Editing a minibinder against a bacterial glycolipid-binding domain-containing protein

The target is a bacterial glycolipid-binding domain-containing protein, possibly just one domain of it.

Target sequence: MRLKTPPAGASWTHTGARTGFEVAFFEDPDTGHRLSGHTTASESAALWSVGYDVTVDRLWRTVAVRASNLTSAGEGKLTLTRDPEGRWTANGEQRPDLDGCCDVDFESSAVTNTLPLHRLDFTEGVGVDVPAAFVRADDLRVQRLEQRYTLIEADREQILFHYESSTFDFACDLRYDLSGLIVEYPGIAIRER

Starting binder: MRYYRVRDREGRVFPLPVRELPRHVAVQRHRALEEGYENPADNPVFRRGLERYLAHVGLELVR

Structure prediction before any mutation:
């Protein structure tokens, strides 16, 4: 959908049962867009820190992801790629279970929920199936995420989506600014700046 | 629909649907199911995450 230019950087406070913070930066190289950031949390009995670097093409389709984490179990790394034919590779291993996905989705981040808004067009009240490559915060393992985005409304101040994940039996309403960045992800994150 | 019985600070007991859990707790529940738990709340990681979330919102789990 048509969106305003994002700021050079943004930040979020984690909410609900986890405490933490995310910072992200946005670049527009000639080949597409780049989203990079760091996100931290203290939750339950777990601590994690995740750094990510997402490259998308001019059509906002994920091309390359680099991520790293630090937890009590040590450090992890992920290299995730999607070729021009839509085939995914995670750490050198082919992932046919991710066929049809065009977006990465980080468990750790409120930033990657911007990707479908840039890539797709939405009609108010019409749900769109948006499968994603879901990256877990604590071990950086990747799994297929089935999800559905339904535009509720868009006005001069905000954009509101109904979000559903059948994979996790989860739903909420996501509030975005006009650049397509999360303002409120209920129970997960609130925009700080 | 699946739910957890919860109690508020006034002692009122009511169902909390699974779909109302925040996404990171819902992910922990899913992982407990993948590990073979018939009742995901028997998994210690999910149980702890569920109990901490409920406490954060002024609720406690009822058996």
């Amino acid at each position: 959908m048509r969106l305003k230019t994002p700021p050079a950087g943004a930040s979020w406070t984690h909410t609900g049962a986890r405490t933490g913070f995310e910072v992200a930066f946005f670049e527009d190289p000639d080949t597409g867009h780049r989203l990079s950031g760091h996100t931290t949390a203290s939750e339950s009995a777990a601590l994690w820190s995740v750094g990510y670097d997402v490259t998308v093409d001019r059509l906002w389709r994920t091309v390359a992801v680099r991520a790293s984490n630090l937890t009590s179990a040590g450090e992890g790394k992920l290299t995730l790629t999607r070729d021009p034919e839509g085939r995914w590779t995670a750490n050198g291993e082919q992932r046919p279970d991710l066929d049809g996905c065009c977006d990465v989705d980080f468990e750790s981040s409120a930033v990657t929920n911007t990707l479908p808004l840039h890539r797709l067009d939405f009609t108010e009240g019409v749900g769109v199936d948006v499968p994603a490559a879901f990256v877990r915060a604590d071990d950086l393992r990747v799994q297929r995420l089935e999800q559905r985005y339904t535009l509720i409304e868009a006005d001069r101040e905000q954009i509101l989506f109904h979000y559903e994940s059948s994979t996790f039996d989860f739903a909420c309403d996501l509030r975005y600014d006009l650049s397509g960045l999360i303002v409120e992800y209920p129970g997960i994150a609130i925009r700080e700046r | 629909m699946r739910y957890y019985r919860v109690r508020d600070r006034e002692g009122r007991v009511f169902p909390l649907p699974v779909r109302e859990l925040p996404r990171h707790v819902a992910v922990q529940r899913h992982r407990a199911l993948e590990e073979g738990y018939e009742n995901p709340a028997d998994n210690p990681v999910f149980r702890r995450g569920l109990e901490r979330y409920l406490a954060h919102v002024g609720l406690e789990l009822v058996r």

All structures and binding effects here are model predictions, so experiments could tell a different story.

The first variant carries R48A, R52G and H56F, which together make the binder a better predicted partner for the target. All sit in helix 2. R48 lay against the target's A45 and R52 hydrogen-bonded to its S44 backbone, whereas the small replacements only graze the surface. F56 gives up the histidine's hydrogen bond to the target's G16 backbone but covers both G16 and A17. Elsewhere, binder R23 settles against target Y185, and binder Y53 eases off A17. A flat ring plausibly suits a loop with so little side-chain bulk, though the credit cannot be divided. This variant becomes the parent.

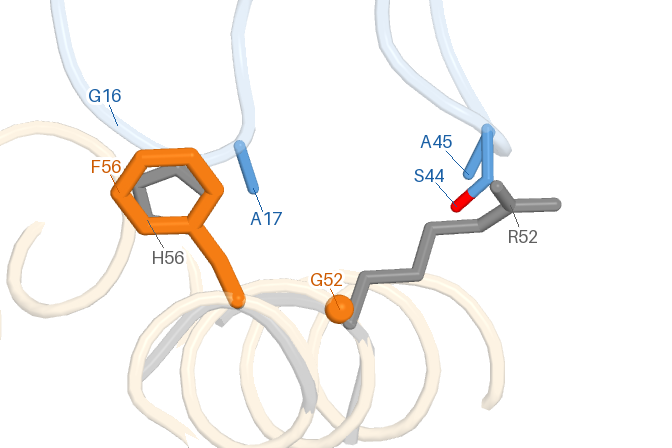
R52G and H56F near target G16, A17, S44 and A45, with old side chains in gray, new ones in orange and target residues in blue. In every panel, a dashed line is a polar contact in that particular model; the text counts only contacts that most of the models share.

With R2E, R29K and H30F, the complex is predicted to form about as readily as the parent's. In the opening loop, E2 turns a salt bridge with the target's D169 into a meeting of like charges. In helix 1, K29 drops a faint contact with D169, while F30 loses a hydrogen bond to the target's T167 backbone but rests against Q143, T167 and F168. The added packing may offset the polar losses, or none of these may matter much. The parent stays.

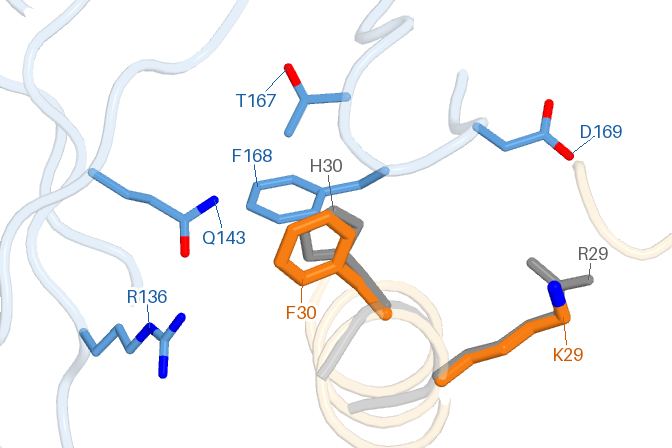
H30F and R29K near target Q143, T167, F168 and D169.

Following H24F, R31E and Y53M, the binder is expected to hold the target far less tightly. It has no reliable placement, so only the old contacts can guide us. In helix 1, H24 lay against the target's R18 and I188, and R31 formed salt bridges with its D138 and D139. Y53, in helix 2, only brushed target A17. A glutamate facing those aspartates is an obvious suspect, but the larger ring at 24 could also hurt. The edits are dropped.

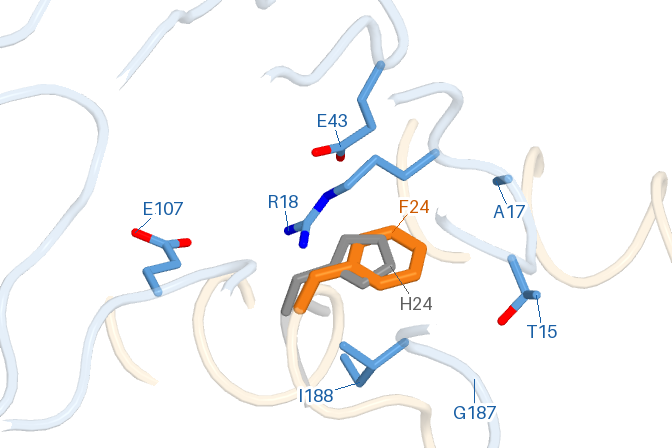
H24F near target R18, E43, E107 and I188.

A48R and F56E, both in helix 2, make predicted binding worse. The restored arginine hydrogen-bonds to the target's S44 backbone and touches A45, while E56 keeps target G16 but loses A17. Binder R23 and H24 also lose packing against target Y185 and I188, respectively. Since R48 gains contacts, the simpler reading is that a carboxylate poorly replaces the ring at 56, though neither edit is tested alone. Neither is kept.

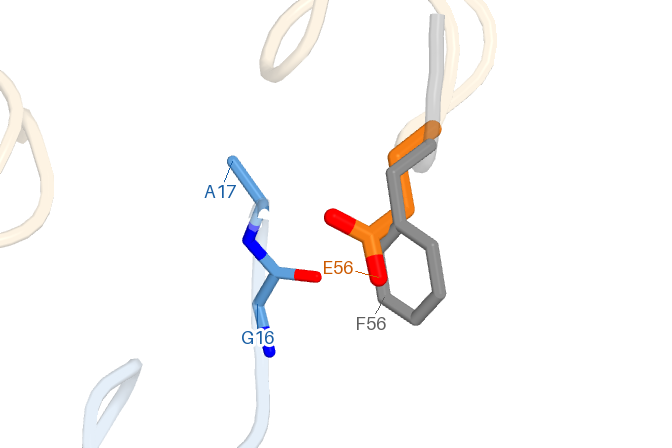
F56E beside target G16 and A17.

With R29Y, H30I and R31H in helix 1, the modelled complex forms far less readily, and no dependable arrangement emerges. R29 had little to lose, but H30 hydrogen-bonded to the target's T167 backbone and R31 paired with its D138 and D139. A mostly neutral histidine lacks arginine's charge and reach. Positions 29 and 30 tolerated other edits earlier, which points tentatively to the loss of R31. The parent is unchanged.

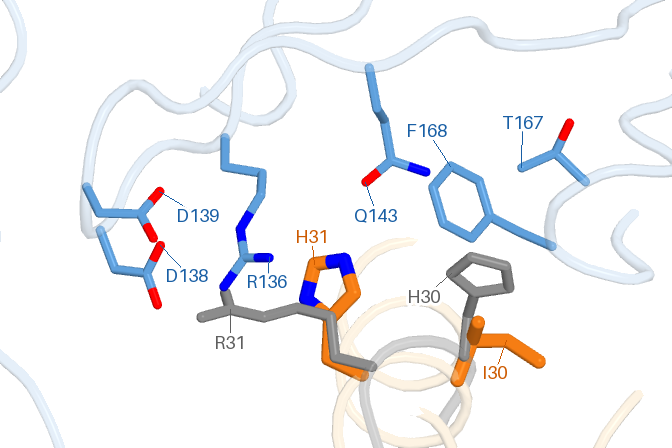
R31H and H30I near target R136, D138, D139, T167 and F168.

After H24Y, V25L and F56E, the binder is predicted to bind less tightly. In helix 1, Y24 still lies against the target's R18 and I188, and L25 makes no lasting contact. E56 touches target G16 and hydrogen-bonds to the A17 backbone. New contacts appear around the target's F168, D169 and A171, but binder R23 loses its hydrogen bond to target Y163, and binder R31 its salt bridge to target D139. This looks like a shift in seating that costs more than it gains. The variant is set aside.

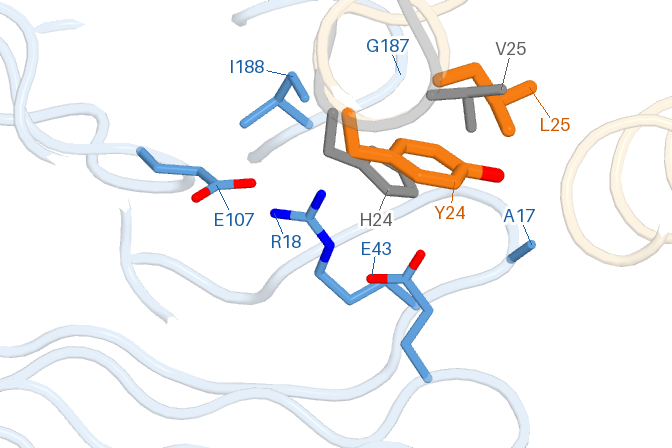
H24Y and V25L near target A17, R18, E43 and I188.

H24Y and F56E, with V25 left as it is, make computed binding far worse. The binder cannot be placed with any certainty, so the fate of the parent's contacts with target R18, I188, G16 and A17 is unknown. The only difference from the previous variant is the missing leucine, which suggests that L25 softened the damage there, although its contacts do not show how. The parent stands.

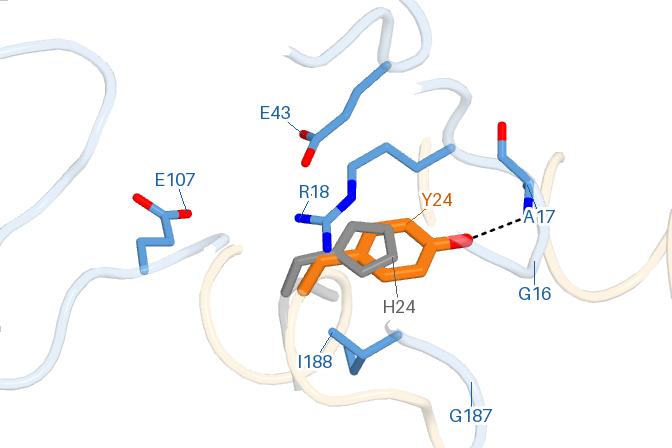
H24Y amid target A17, R18, E107 and I188.

With R19Y and F56Y, the complex is expected to form about as readily as before. In the loop ahead of helix 1, position 19 trades a salt bridge with the target's D169 for packing against its F170. Y56 covers target G16 and A17 just as phenylalanine did, consistent with either ring serving there. With no clear gain, the edits are not carried forward.

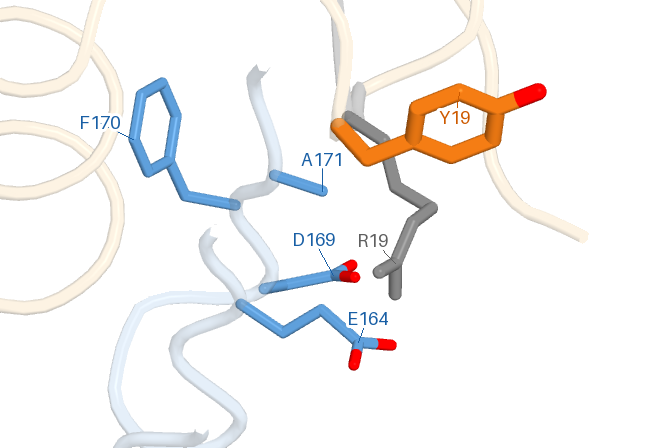
R19Y near target E164, D169, F170 and A171.

Following A26R and V27P, the binder's predicted grip is far weaker, and its position on the target is unresolved. In the parent, these helix 1 residues face an aromatic patch, A26 against the target's F170 and V27 against its F134 and F168. Arginine brings bulk and charge to that nonpolar surface, and proline removes a backbone hydrogen bond within the helix. Either could explain the result, and both are discarded.

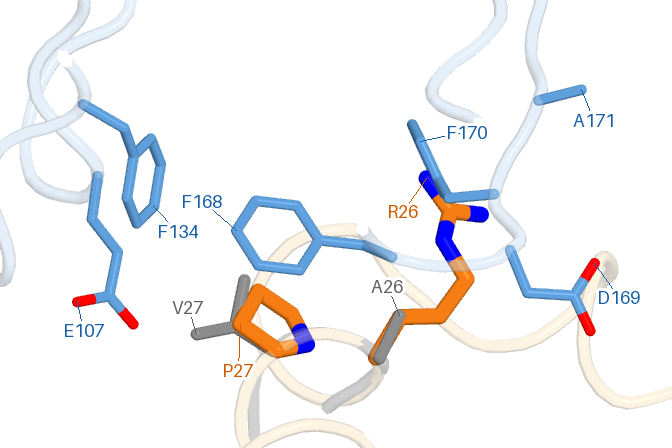
V27P and A26R, with the variant laid onto the parent's pose, near target F134, F168 and F170.

P22N, V27P and N39D make the binder a far worse predicted partner, again without a trustworthy placement. P22, just before helix 1, rested on the target's G187, while loop residue N39 had no stable contact. V27P is shared with the previous variant, so a distorted helix over target F134 and F168 is the likeliest common cause, though it is never isolated. The parent is retained.

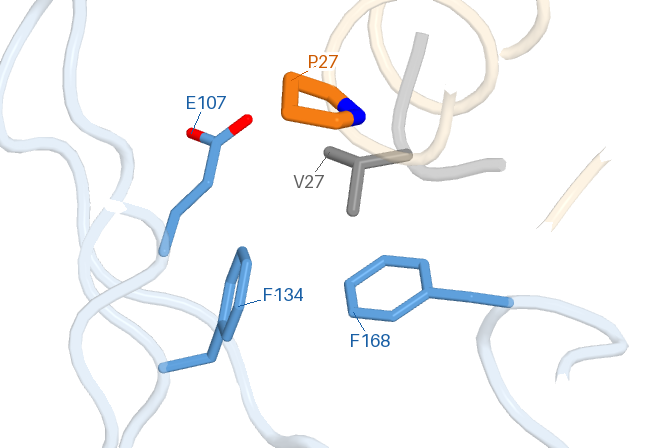
V27P, with the variant overlaid on the parent's pose, near target E107, F134 and F168.

With Q28R and G49L, the modelled complex forms more readily. Q28, in helix 1, only skimmed the target's E43, whereas R28 forms a salt bridge with its D138, already a partner of binder R31. In helix 2, G49 had no lasting contact, and L49 now reaches target E43 and A45. Leucine also favors a helix more than glycine does. Both edits put underused positions to work, and either may supply the gain. This variant is the new parent.

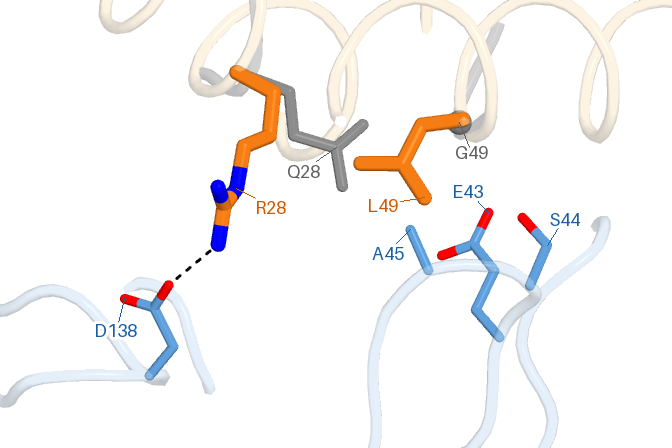
G49L and Q28R near target E43, S44, A45 and D138.

After R2E and R23P, the binder is expected to bind far less tightly than this new parent. R23, at the start of helix 1, formed a salt bridge with the target's D105 and hydrogen bonds to its Y163, Y185 and F106 backbone. Proline touches target F170, Y185 and I188 but supplies none of those polar bonds. Binder E2 also loses the bridge to target D169, and binder H24 its hydrogen bond to target E43. Because R2E appeared earlier in a neutral variant, R23P is the more probable cause. Neither edit is kept.

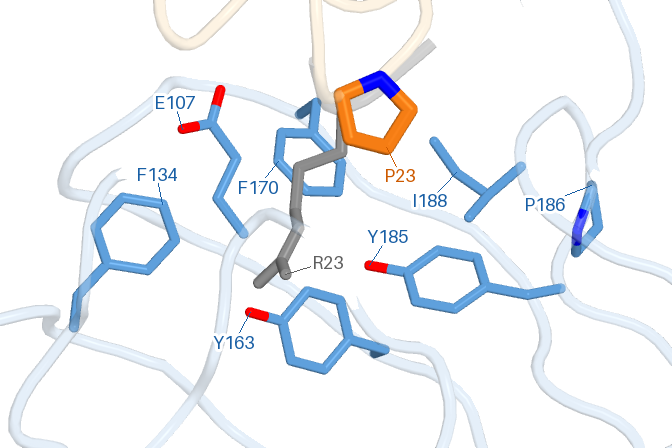
R23P among target Y163, F170, Y185 and I188.

R23H and V27E make predicted binding worse. H23 nestles among the target's F134, F168, F170, Y185 and I188, but the arginine's salt bridge and hydrogen bonds are gone. E27 still touches target F134 and F168, placing a charge on nonpolar rings and close to the target's own E107. Binder A26 also loses target F170. Broad packing apparently cannot make up for the missing polar network, the misplaced acid, or both. The parent stays.

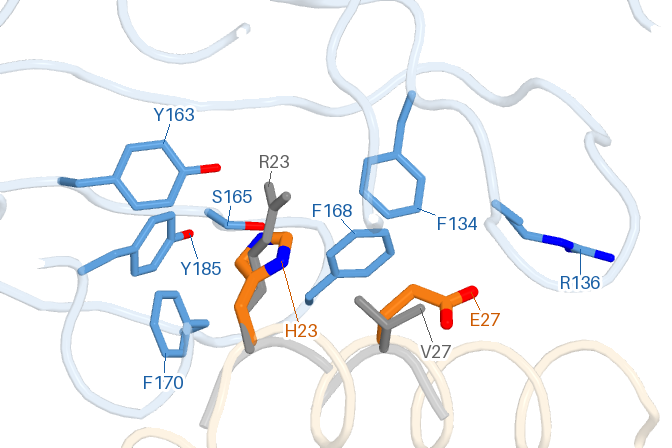
R23H and V27E near target F134, Y163, F168, F170 and Y185.

With H30R and F56S, the complex is computed to form less readily. R30 keeps the target's F168 but loses the packing and backbone hydrogen bond at its T167. S56 hardly reaches target G16, where the ring covered G16 and A17. Binder H24 loses its bond to target E43, and binder L49 leaves target A45. Phenylalanine at 30 also lacked the hydrogen bond with no net cost, so reduced packing seems the better explanation. The edits are dropped.

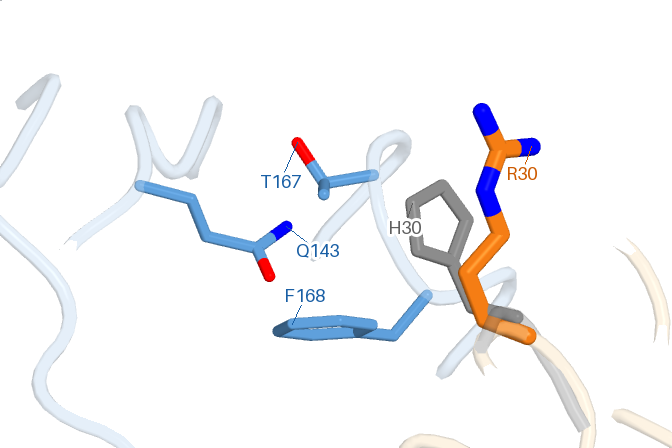
H30R beside target Q143, T167 and F168.

Following H24Y and A48R, the binder is predicted to hold on less tightly. Y24 keeps the target's R18 and I188 but loses E43, and R48 leans on target S44 in place of the hydrogen bond made by the A48 backbone. Each edit has appeared before only in variants that fell behind. Tyrosine may be too bulky for its site, but the blame cannot be assigned. The parent is unchanged.

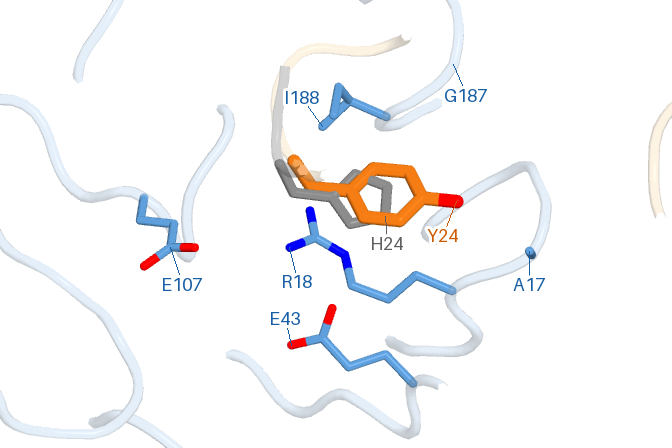
H24Y near target R18, E43, G187 and I188.

H24D and V25L improve predicted binding. D24 gives up the histidine's hydrogen bond to the target's E43, but forms a salt bridge with its R18 and a hydrogen bond to its S108 while staying against I188. These appear to outweigh the nearby like charge of target E107. L25 reaches target A17, where valine had no stable contact. Helix 2 adjusts too: L49 moves from target A45 to A17, and binder Y53 gains G16 and A17 as binder F56 lets go of A17. Either edit could be responsible, and both are kept.

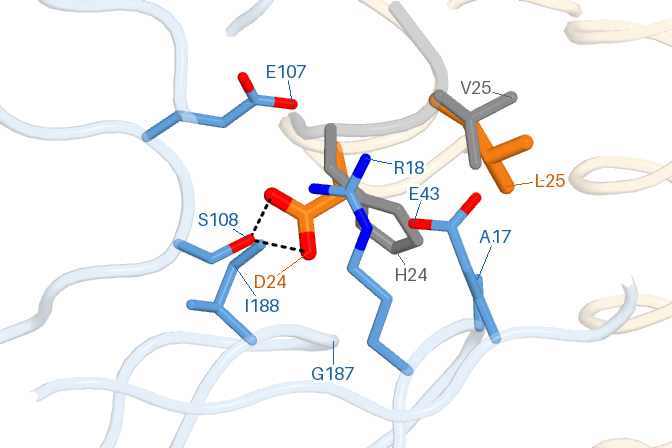
H24D and V25L near target A17, R18, E107, S108 and I188.

That variant is the best overall, carrying H24D, V25L, Q28R, R48A, G49L, R52G and H56F. It is predicted to bind far better than the starting design, with a confidently modelled interface.

Final binder: MRYYRVRDREGRVFPLPVRELPRDLAVRRHRALEEGYENPADNPVFRALLEGYLAFVGLELVR

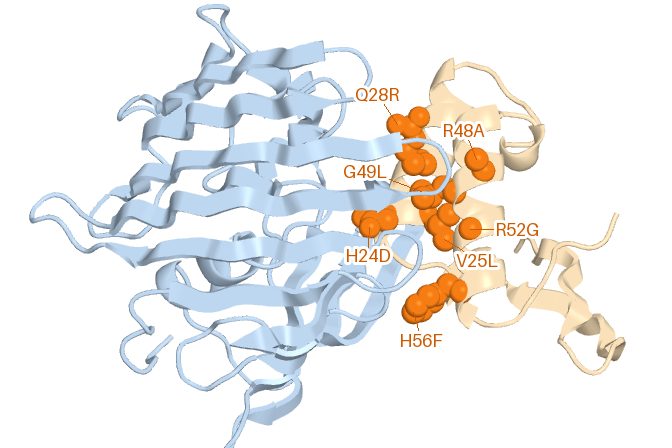
The whole final complex, with the target in pale blue, the binder in pale orange and side chains that differ from the start as orange spheres.

The predictions favor a binder anchored by helix 1, with the caveat that the edits came in groups. They favor arginine at 23 for the target's D105, Y163 and Y185, and arginines at 28 and 31 for its acidic D138 and D139 loop. Small nonpolar residues at 26 and 27 suit the target's F134, F168 and F170, with histidine or phenylalanine alongside at 30. Aspartate at 24, facing target R18 and S108, does well together with leucine at 25. On helix 2, they favor small residues at 48 and 52, leucine at 49, and phenylalanine or tyrosine at 56 over target G16. They argue against proline at 23 or 27, replacing R23 or R31, a large aromatic ring at 24, an acid at 27, arginine back at 48, and glutamate or serine at 56.